Designing a minibinder for flagellar operon protein TIGR03826

How does a small protein grip a surface that mixes greasy side chains, charges and exposed loop backbone? Nonpolar groups gain from being covered, while polar groups need new partners when they lose their water. That is the problem posed by this site on flagellar operon protein TIGR03826 from Alteribacillus, whose sequence here may be a single domain. All structures and binding changes that follow are computed, not measured in the lab.

Target: MGEAKVFCEDCGALTPNMGANLCADCYLRYRDDYVTVRNYVKQKQAPTVLEASTTTGVSVRRIQKMVRERMISIKEA

Starting 88-residue binder: NSSKLRTLMLSKVEMQYVAVKLFKMIEEAKKNGEDSSDLESAFSRAQRVLNEGKPIEKETPFGRLLHLFVDVPESMVDVVESIVKELN

Predicted starting complex, target first:
Amino acid sequence: MGEAKVFCEDCGALTPNMGANLCADCYLRYRDDYVTVRNYVKQKQAPTVLEASTTTGVSVRRIQKMVRERMISIKEA
Amino acid sequence: NSSKLRTLMLSKVEMQYVAVKLFKMIEEAKKNGEDSSDLESAFSRAQRVLNEGKPIEKETPFGRLLHLFVDVPESMVDVVESIVKELN
Repeated sequence: MGEAKVFCEDCGALTPNMGANLCADCYLRYRDDYVTVRNYVKQKQAPTVLEASTTTGVSVRRIQKMVRERMISIKEA
Repeated sequence: NSSKLRTLMLSKVEMQYVAVKLFKMIEEAKKNGEDSSDLESAFSRAQRVLNEGKPIEKETPFGRLLHLFVDVPESMVDVVESIVKELN
């Protein structure tokens, strides 16, 4: 069993580390947001983080996490 | 039976989703008193790769995204591929 555990960034629950610092339930919500942002970025020519956040309703903090984790490629400005 | 391993290449996003889904499947199997050993092996391997692996960059329609390789029990290949399809 995995011995390295982390506290979930969103709810604080202790969870096995699955690479995103989120428990399973919070990760599934994060995944829904990821799909939304990914589809937005796919449709737009060179969007910024702020444009994506404003349009999708996904927080800047969460989109920045996606960028840091190399899940999407988007302009920070 | 033979517990042969198959190597799969998944994007980091796919690997994370696979790990989360496997974790939930393990919980359900244990709740139902079912054997979860192959699920646990696949989960442990995905978790280790996510935390310790060296990703490679690979060109995708969404840019150069990180990918990882995981060895999973042969019995779990179809399960993992099905989970990946849910993401797409």

Each round mutates the baseline, the best binder so far, and is judged against it.

Round 1. What does an extra carbon do at binder Val20, in the first helix? The mutation is V20I, and the valine sits against target Met18, Ala24, Tyr27 and Leu28.

Prediction: The modelled interface deteriorates, so Val20 stays. Isoleucine reaches the same residues, but binder Tyr17 loses touch with target Leu28. The added bulk may nudge the helix out of place.

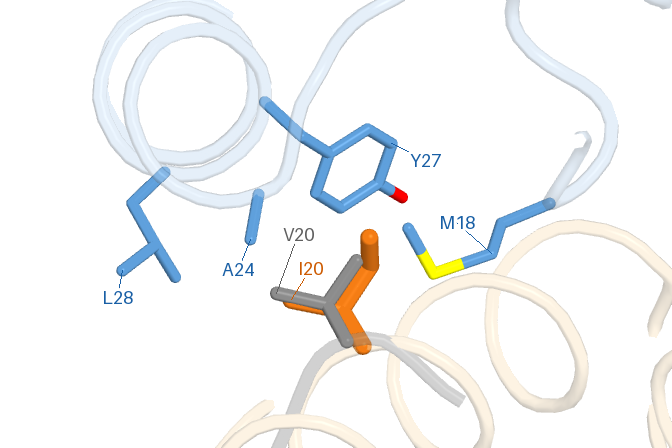
V20I with target Met18, Ala24, Tyr27 and Leu28; in the close-ups the old side chain is gray, the new one orange and the target's residues blue. In every panel, a dashed line is a polar contact in that particular model; the text follows the consensus of the predictions, so the two can differ.

Round 2. How does F43Q+E57R fare? Binder Phe43, in the second helix, rests on target Met18, and Glu57, in the second strand, forms a salt bridge with target Arg70.

Prediction: This is a far poorer predicted binder and is dropped. The model finds no reliable placement for it. Putting a polar group by the methionine and a positive charge by the arginine could each be costly, but their effects cannot be separated.

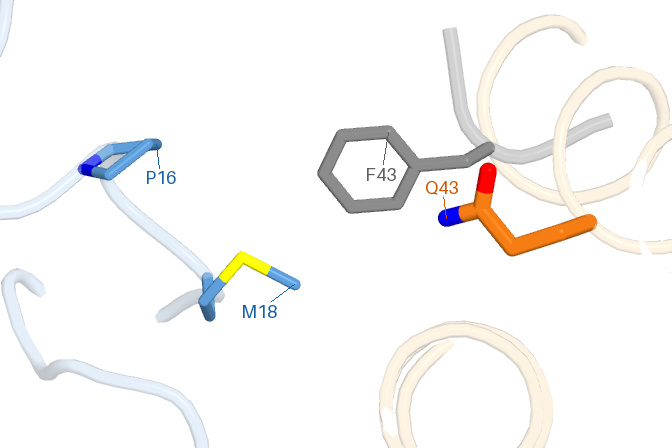
F43Q with target Pro16 and Met18.

Round 3. Does a hydroxyl matter at binder Phe69? F69Y changes a third-strand residue that has no consistent contact with the target.

Prediction: The modelled interface is essentially unchanged, and Phe69 stays. Tyrosine finds no lasting partner either, which probably explains the indifference.

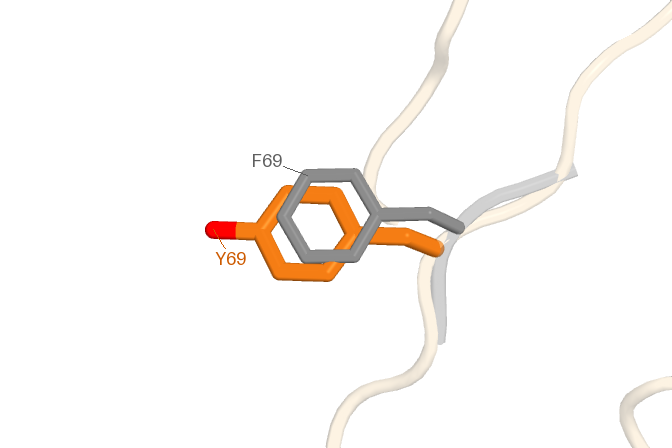
F69Y, with no target residue close enough to be drawn.

Round 4. What follows from Y17W+F62E? Binder Tyr17, in the first helix, lies against target Tyr27, Leu28 and Arg31. Binder Phe62, in a loop, leans on target Arg38 and Lys42.

Prediction: The pair is predicted to bind more tightly and joins the baseline. Trp17 covers the same residues with a broader ring, although binder Val20 loses contact with target Leu28. Glu62 still touches Arg38 and forms a salt bridge with Lys42. Wider packing and matched charges are both plausible gains, and neither can be credited alone.

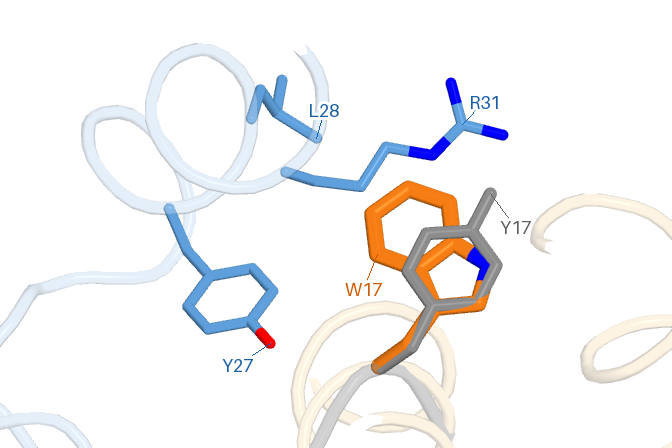
Y17W with target Tyr27, Leu28 and Arg31.

Round 5. How does the interface respond to L66M+E86W? Binder Leu66, in the third strand, touches target Arg70. Glu86, in the third helix, hydrogen bonds through its backbone to target Arg31.

Prediction: The result is a poorer predicted binder, and neither mutation is kept. Met66 still meets Arg70, while Trp86 keeps the backbone bond and also lies against Arg31. Some contacts appear nearby, but binder Leu50 leaves target Met18 and binder Asn51 loses its hydrogen bonds to target Asn17. The binder may be tilting toward one edge of the site at the other's expense.

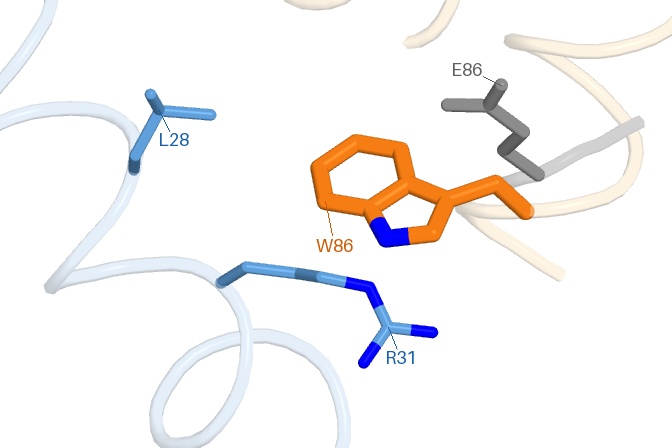
E86W with target Leu28 and Arg31.

Round 6. What happens when binder Phe23 gains a hydroxyl through F23Y? This first-helix ring rests on target Pro16 and Ala24.

Prediction: Modelled binding stays about level, and Phe23 is retained. Tyrosine touches the same residues, suggesting that the ring does the work and the hydroxyl adds little.

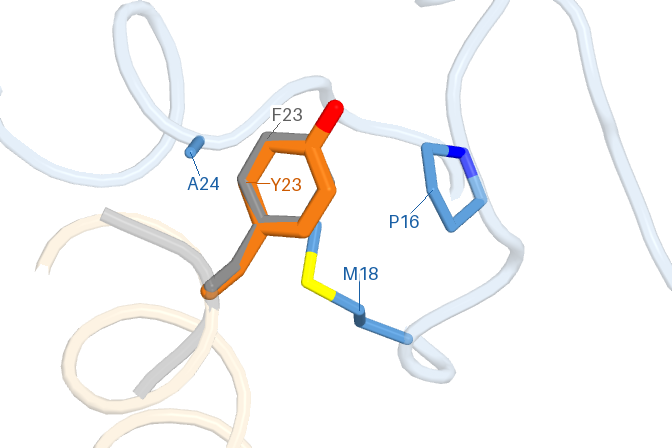
F23Y with target Pro16, Met18 and Ala24.

Round 7. What does a shorter amide do at binder Gln16? Q16N alters a first-helix residue that lies against target Tyr27 and hydrogen bonds to both it and the backbone of target Gly19.

Prediction: The variant is predicted to bind more weakly, so Gln16 remains. Asparagine still touches Tyr27 but forms neither hydrogen bond. The chemical group is the same, so the likely problem is reach.

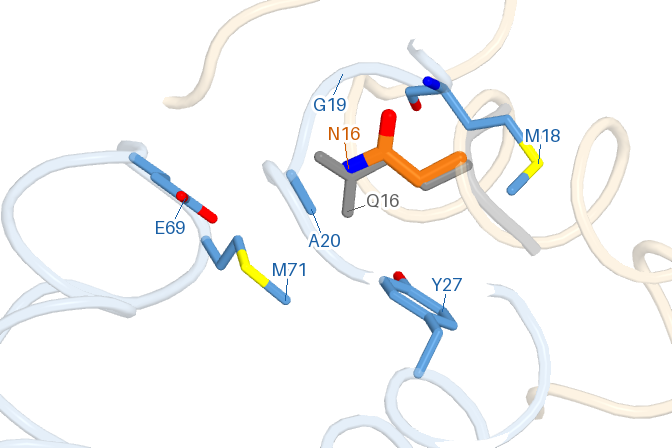
Q16N with nearby target residues, including Gly19 and Tyr27.

Round 8. What does L50K bring to the second helix? Binder Leu50 presses against target Met18.

Prediction: The modelled interface deteriorates sharply, and Leu50 stays. Lysine hydrogen bonds to the backbone of target Asn17 and Met18, and binder Lys12 gains a salt bridge to target Glu69. However, binder Ala19, Phe23 and Lys24 lose their packing on target Met18, Pro16 and Ala24, respectively. A charge seems to disrupt the greasy enclosure around the methionine, at a cost the new bonds cannot repay.

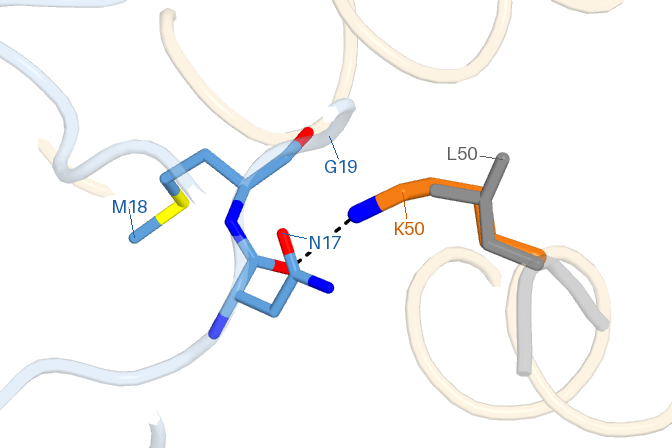
L50K with target Asn17, Met18 and Gly19.

Round 9. What about a nonpolar side chain one position along? N51I replaces binder Asn51, which touches target Asn17 and hydrogen bonds to its side chain and backbone.

Prediction: The modelled interface improves, and Ile51 is carried forward. Isoleucine gives up those hydrogen bonds but nestles against target Gly2 and Asn17. Exposed hydrogen bonds compete with water and may have been worth less than this packing. Isoleucine also generally suits a helix better than asparagine does.

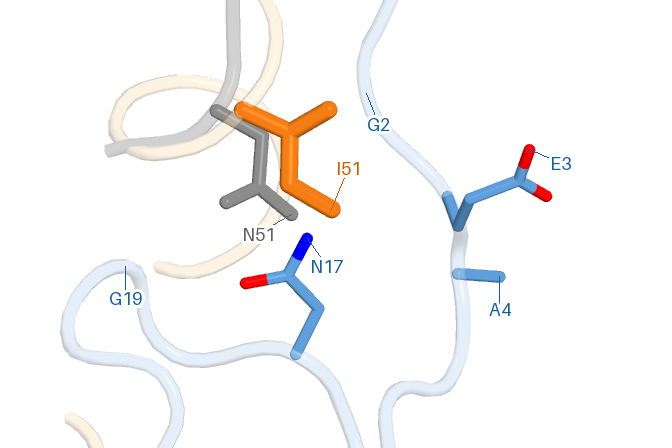
N51I with nearby target residues, including Gly2 and Asn17.

Round 10. What comes of Q16Y+F23M, which moves an aromatic ring along the first helix? Binder Gln16 hydrogen bonds to target Gly19 and Tyr27, and Phe23 covers target Pro16 and Ala24.

Prediction: The pair is predicted to bind much more weakly and is discarded. Tyr16 touches target Met18, Ala20 and Tyr27 and bonds to the Leu22 backbone, but the glutamine's hydrogen bonds are gone. Met23 touches target Pro16 and Met18 and leaves Ala24. Binder Ala19, Lys24 and Gln47 also lose contacts, suggesting a wider shift that either mutation could cause.

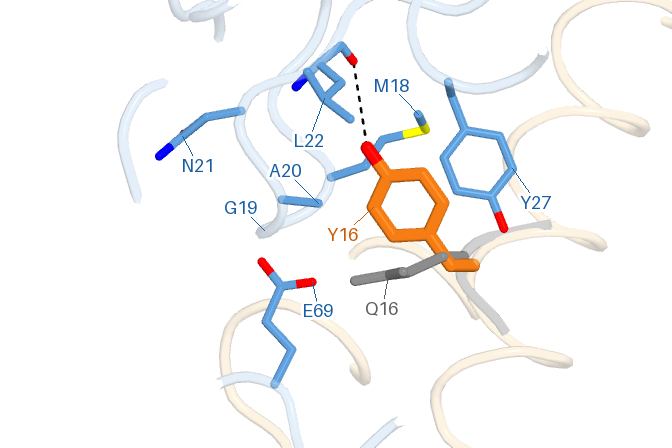
Q16Y with nearby target residues, including Met18, Ala20, Leu22 and Tyr27.

Round 11. How does F23Y behave now that the baseline carries Ile51? Binder Phe23 still rests on target Pro16 and Ala24.

Prediction: Once again the modelled interface holds steady, and Phe23 stays. Tyrosine keeps Pro16, though this time not Ala24. Either ring appears adequate here.

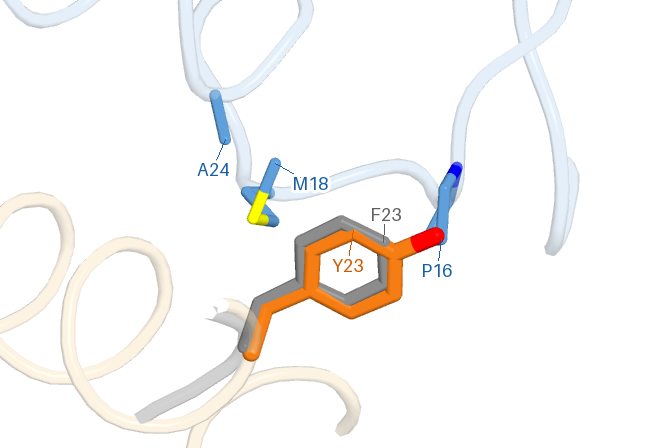
F23Y with target Pro16, Met18 and Ala24.

Round 12. Does the kind of positive charge matter at binder Lys12? K12R changes a first-helix residue that only grazes target Gly19 and Glu69.

Prediction: Predicted binding is about the same, so Lys12 is retained. Arginine bonds to the Gly19 backbone and forms a salt bridge with Glu69, and binder Phe43 gains contact with target Pro16. The contacts alone do not explain the lack of benefit.

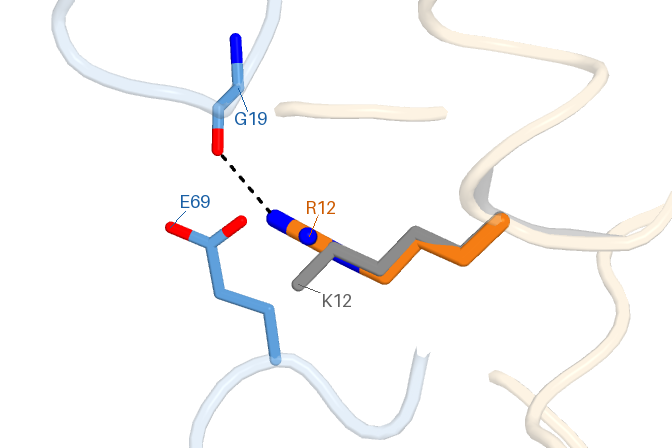
K12R with target Gly19 and Glu69.

Round 13. What does a large ring do in the third strand? L66W replaces binder Leu66, which lies against target Arg70.

Prediction: This is a better predicted binder, and Trp66 enters the baseline. Tryptophan spreads across target Glu69 and Arg70, and its backbone hydrogen bonds to that of Arg70. A flat ring may cover these long side chains and settle the strand against the target in a way that leucine and methionine do not.

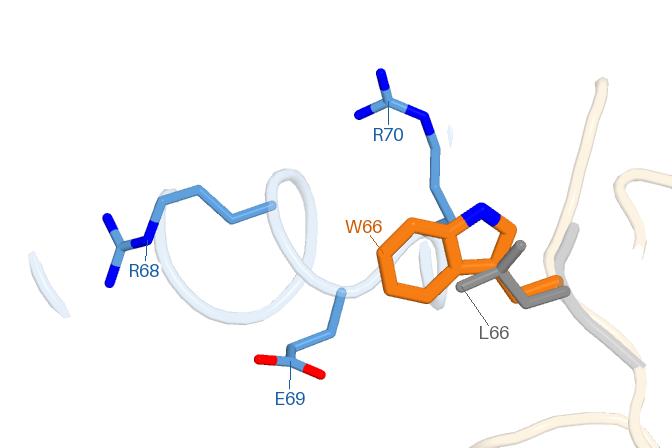
L66W with target Arg68, Glu69 and Arg70.

Round 14. How does leucine, which branches farther from the backbone, compare with binder Val20? V20L acts where valine now meets target Met18, Ala24 and Tyr27.

Prediction: Modelled binding is far weaker, and Val20 stays. Leucine also reaches target Leu28, but binder Gln16 loses its bond to target Gly19, Trp17 leaves target Tyr27, and Phe23 leaves target Ala24. As with isoleucine, a larger residue seems to prop its neighbours away from the surface.

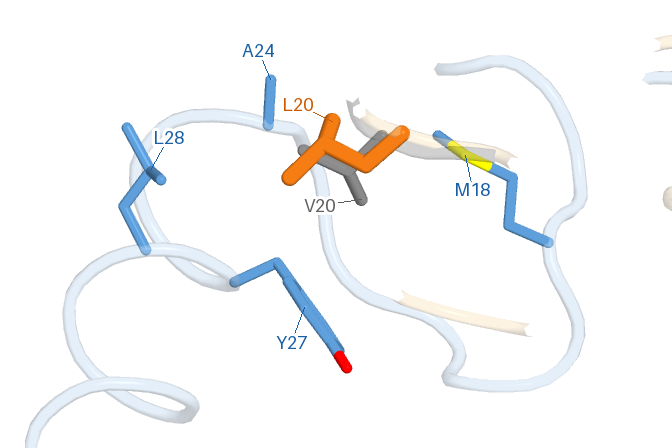
V20L with target Met18, Ala24, Tyr27 and Leu28.

Round 15. What does L87Y do at the end of the third helix? Binder Leu87 sits against target Arg31 and Tyr34, and its backbone hydrogen bonds to target Arg38.

Prediction: The variant is a much poorer predicted binder and is set aside. Tyrosine keeps the packing, but its backbone bonds to Arg31 instead of Arg38. Farther off, binder Gln16 loses its bond to target Gly19 and Lys24 its packing on target Ala24. The ring may fit only by displacing the binder.

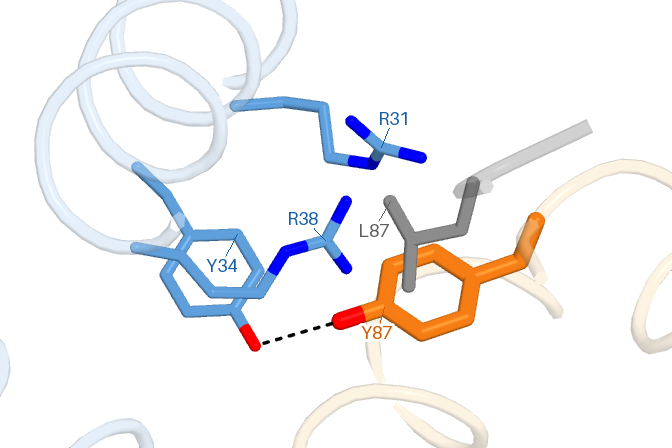
L87Y with target Arg31, Tyr34 and Arg38.

Round 16. What is the effect of F23V+E62H? Binder Phe23 covers target Pro16 and Ala24, while Glu62 forms a salt bridge with target Lys42.

Prediction: The modelled interface deteriorates, and the baseline stands. Valine only brushes target Met18 and Ala24, and histidine touches Lys42 without a salt bridge. The smaller side chain, the missing negative charge or both could be responsible.

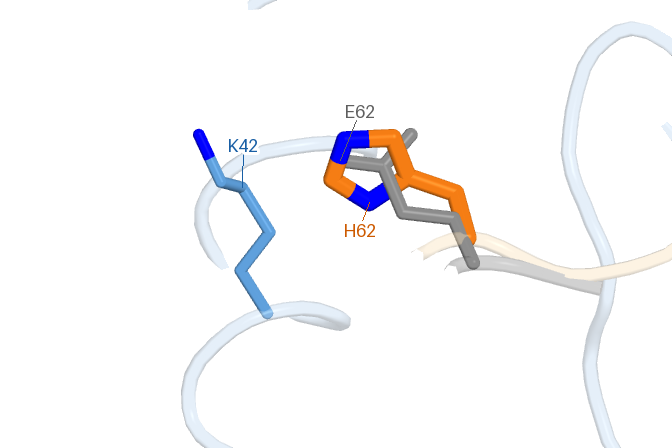
E62H with target Lys42.

Round 17. How does Q47N+E86Q compare? Binder Gln47, in the second helix, hydrogen bonds to the backbone of target Ala4 and Asn17. Binder Glu86 bonds through its own backbone to target Arg31.

Prediction: The pair is predicted to bind far more weakly and is not kept. Asn47 loses those bonds and scarcely reaches target Glu3, Asn17 and Met18, while Gln86 keeps its backbone bond. The shortened amide is a natural suspect, but removing a negative charge near Arg31 may also matter.

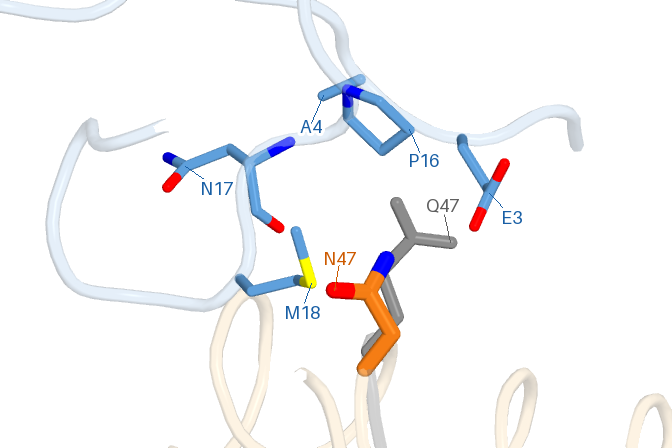
Q47N with nearby target residues, including Ala4 and Asn17.

The best design overall is the baseline from round 13, carrying Y17W+N51I+F62E+L66W. It is a far better predicted binder than the starting design, and its interface is modelled with confidence.

Final binder: NSSKLRTLMLSKVEMQWVAVKLFKMIEEAKKNGEDSSDLESAFSRAQRVLIEGKPIEKETPEGRLWHLFVDVPESMVDVVESIVKELN

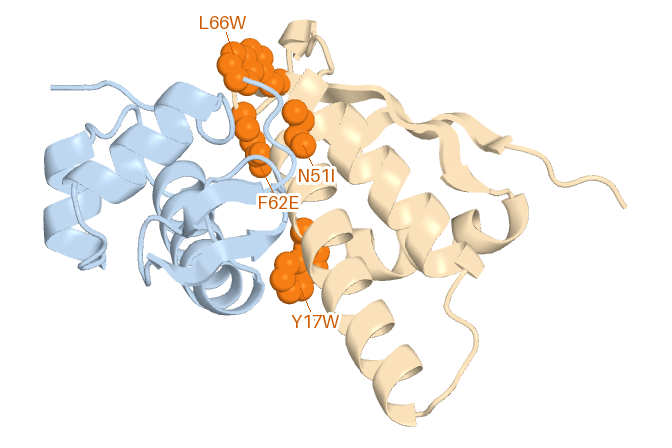
The final complex, with the target in pale blue, the binder in pale orange and the side chains that differ from the start as orange spheres.

What, then, does this target want? The predictions favor a nonpolar enclosure for target Met18, built from binder Ala19, Val20, Phe43 and Leu50. Position 20 does best with valine, smaller than either alternative tried, and position 23 accepts phenylalanine or tyrosine by target Pro16. Binder Gln16 and Gln47 have the length to bond to the target's loop backbone, although only Gln16 was tested alone.

Around this centre, the predictions favor packing by binder Ile51 on target Gly2 and Asn17, Trp66 on target Glu69 and Arg70, and Leu87 on target Arg31 and Tyr34. Binder Trp17 and Glu62 are favored as a pair, the ring on the target's helix and the acid by target Lys42. Binder Glu57 and Lys24 offer opposite charges to target Arg70 and Asp25, though neither was tested alone.

The predictions argue against extra bulk at binder position 20, tyrosine at 87, a positive charge at 50 and a shortened amide at 16. Above all, they discourage gaining a local contact at the price of the fit around target Met18 and Gly19.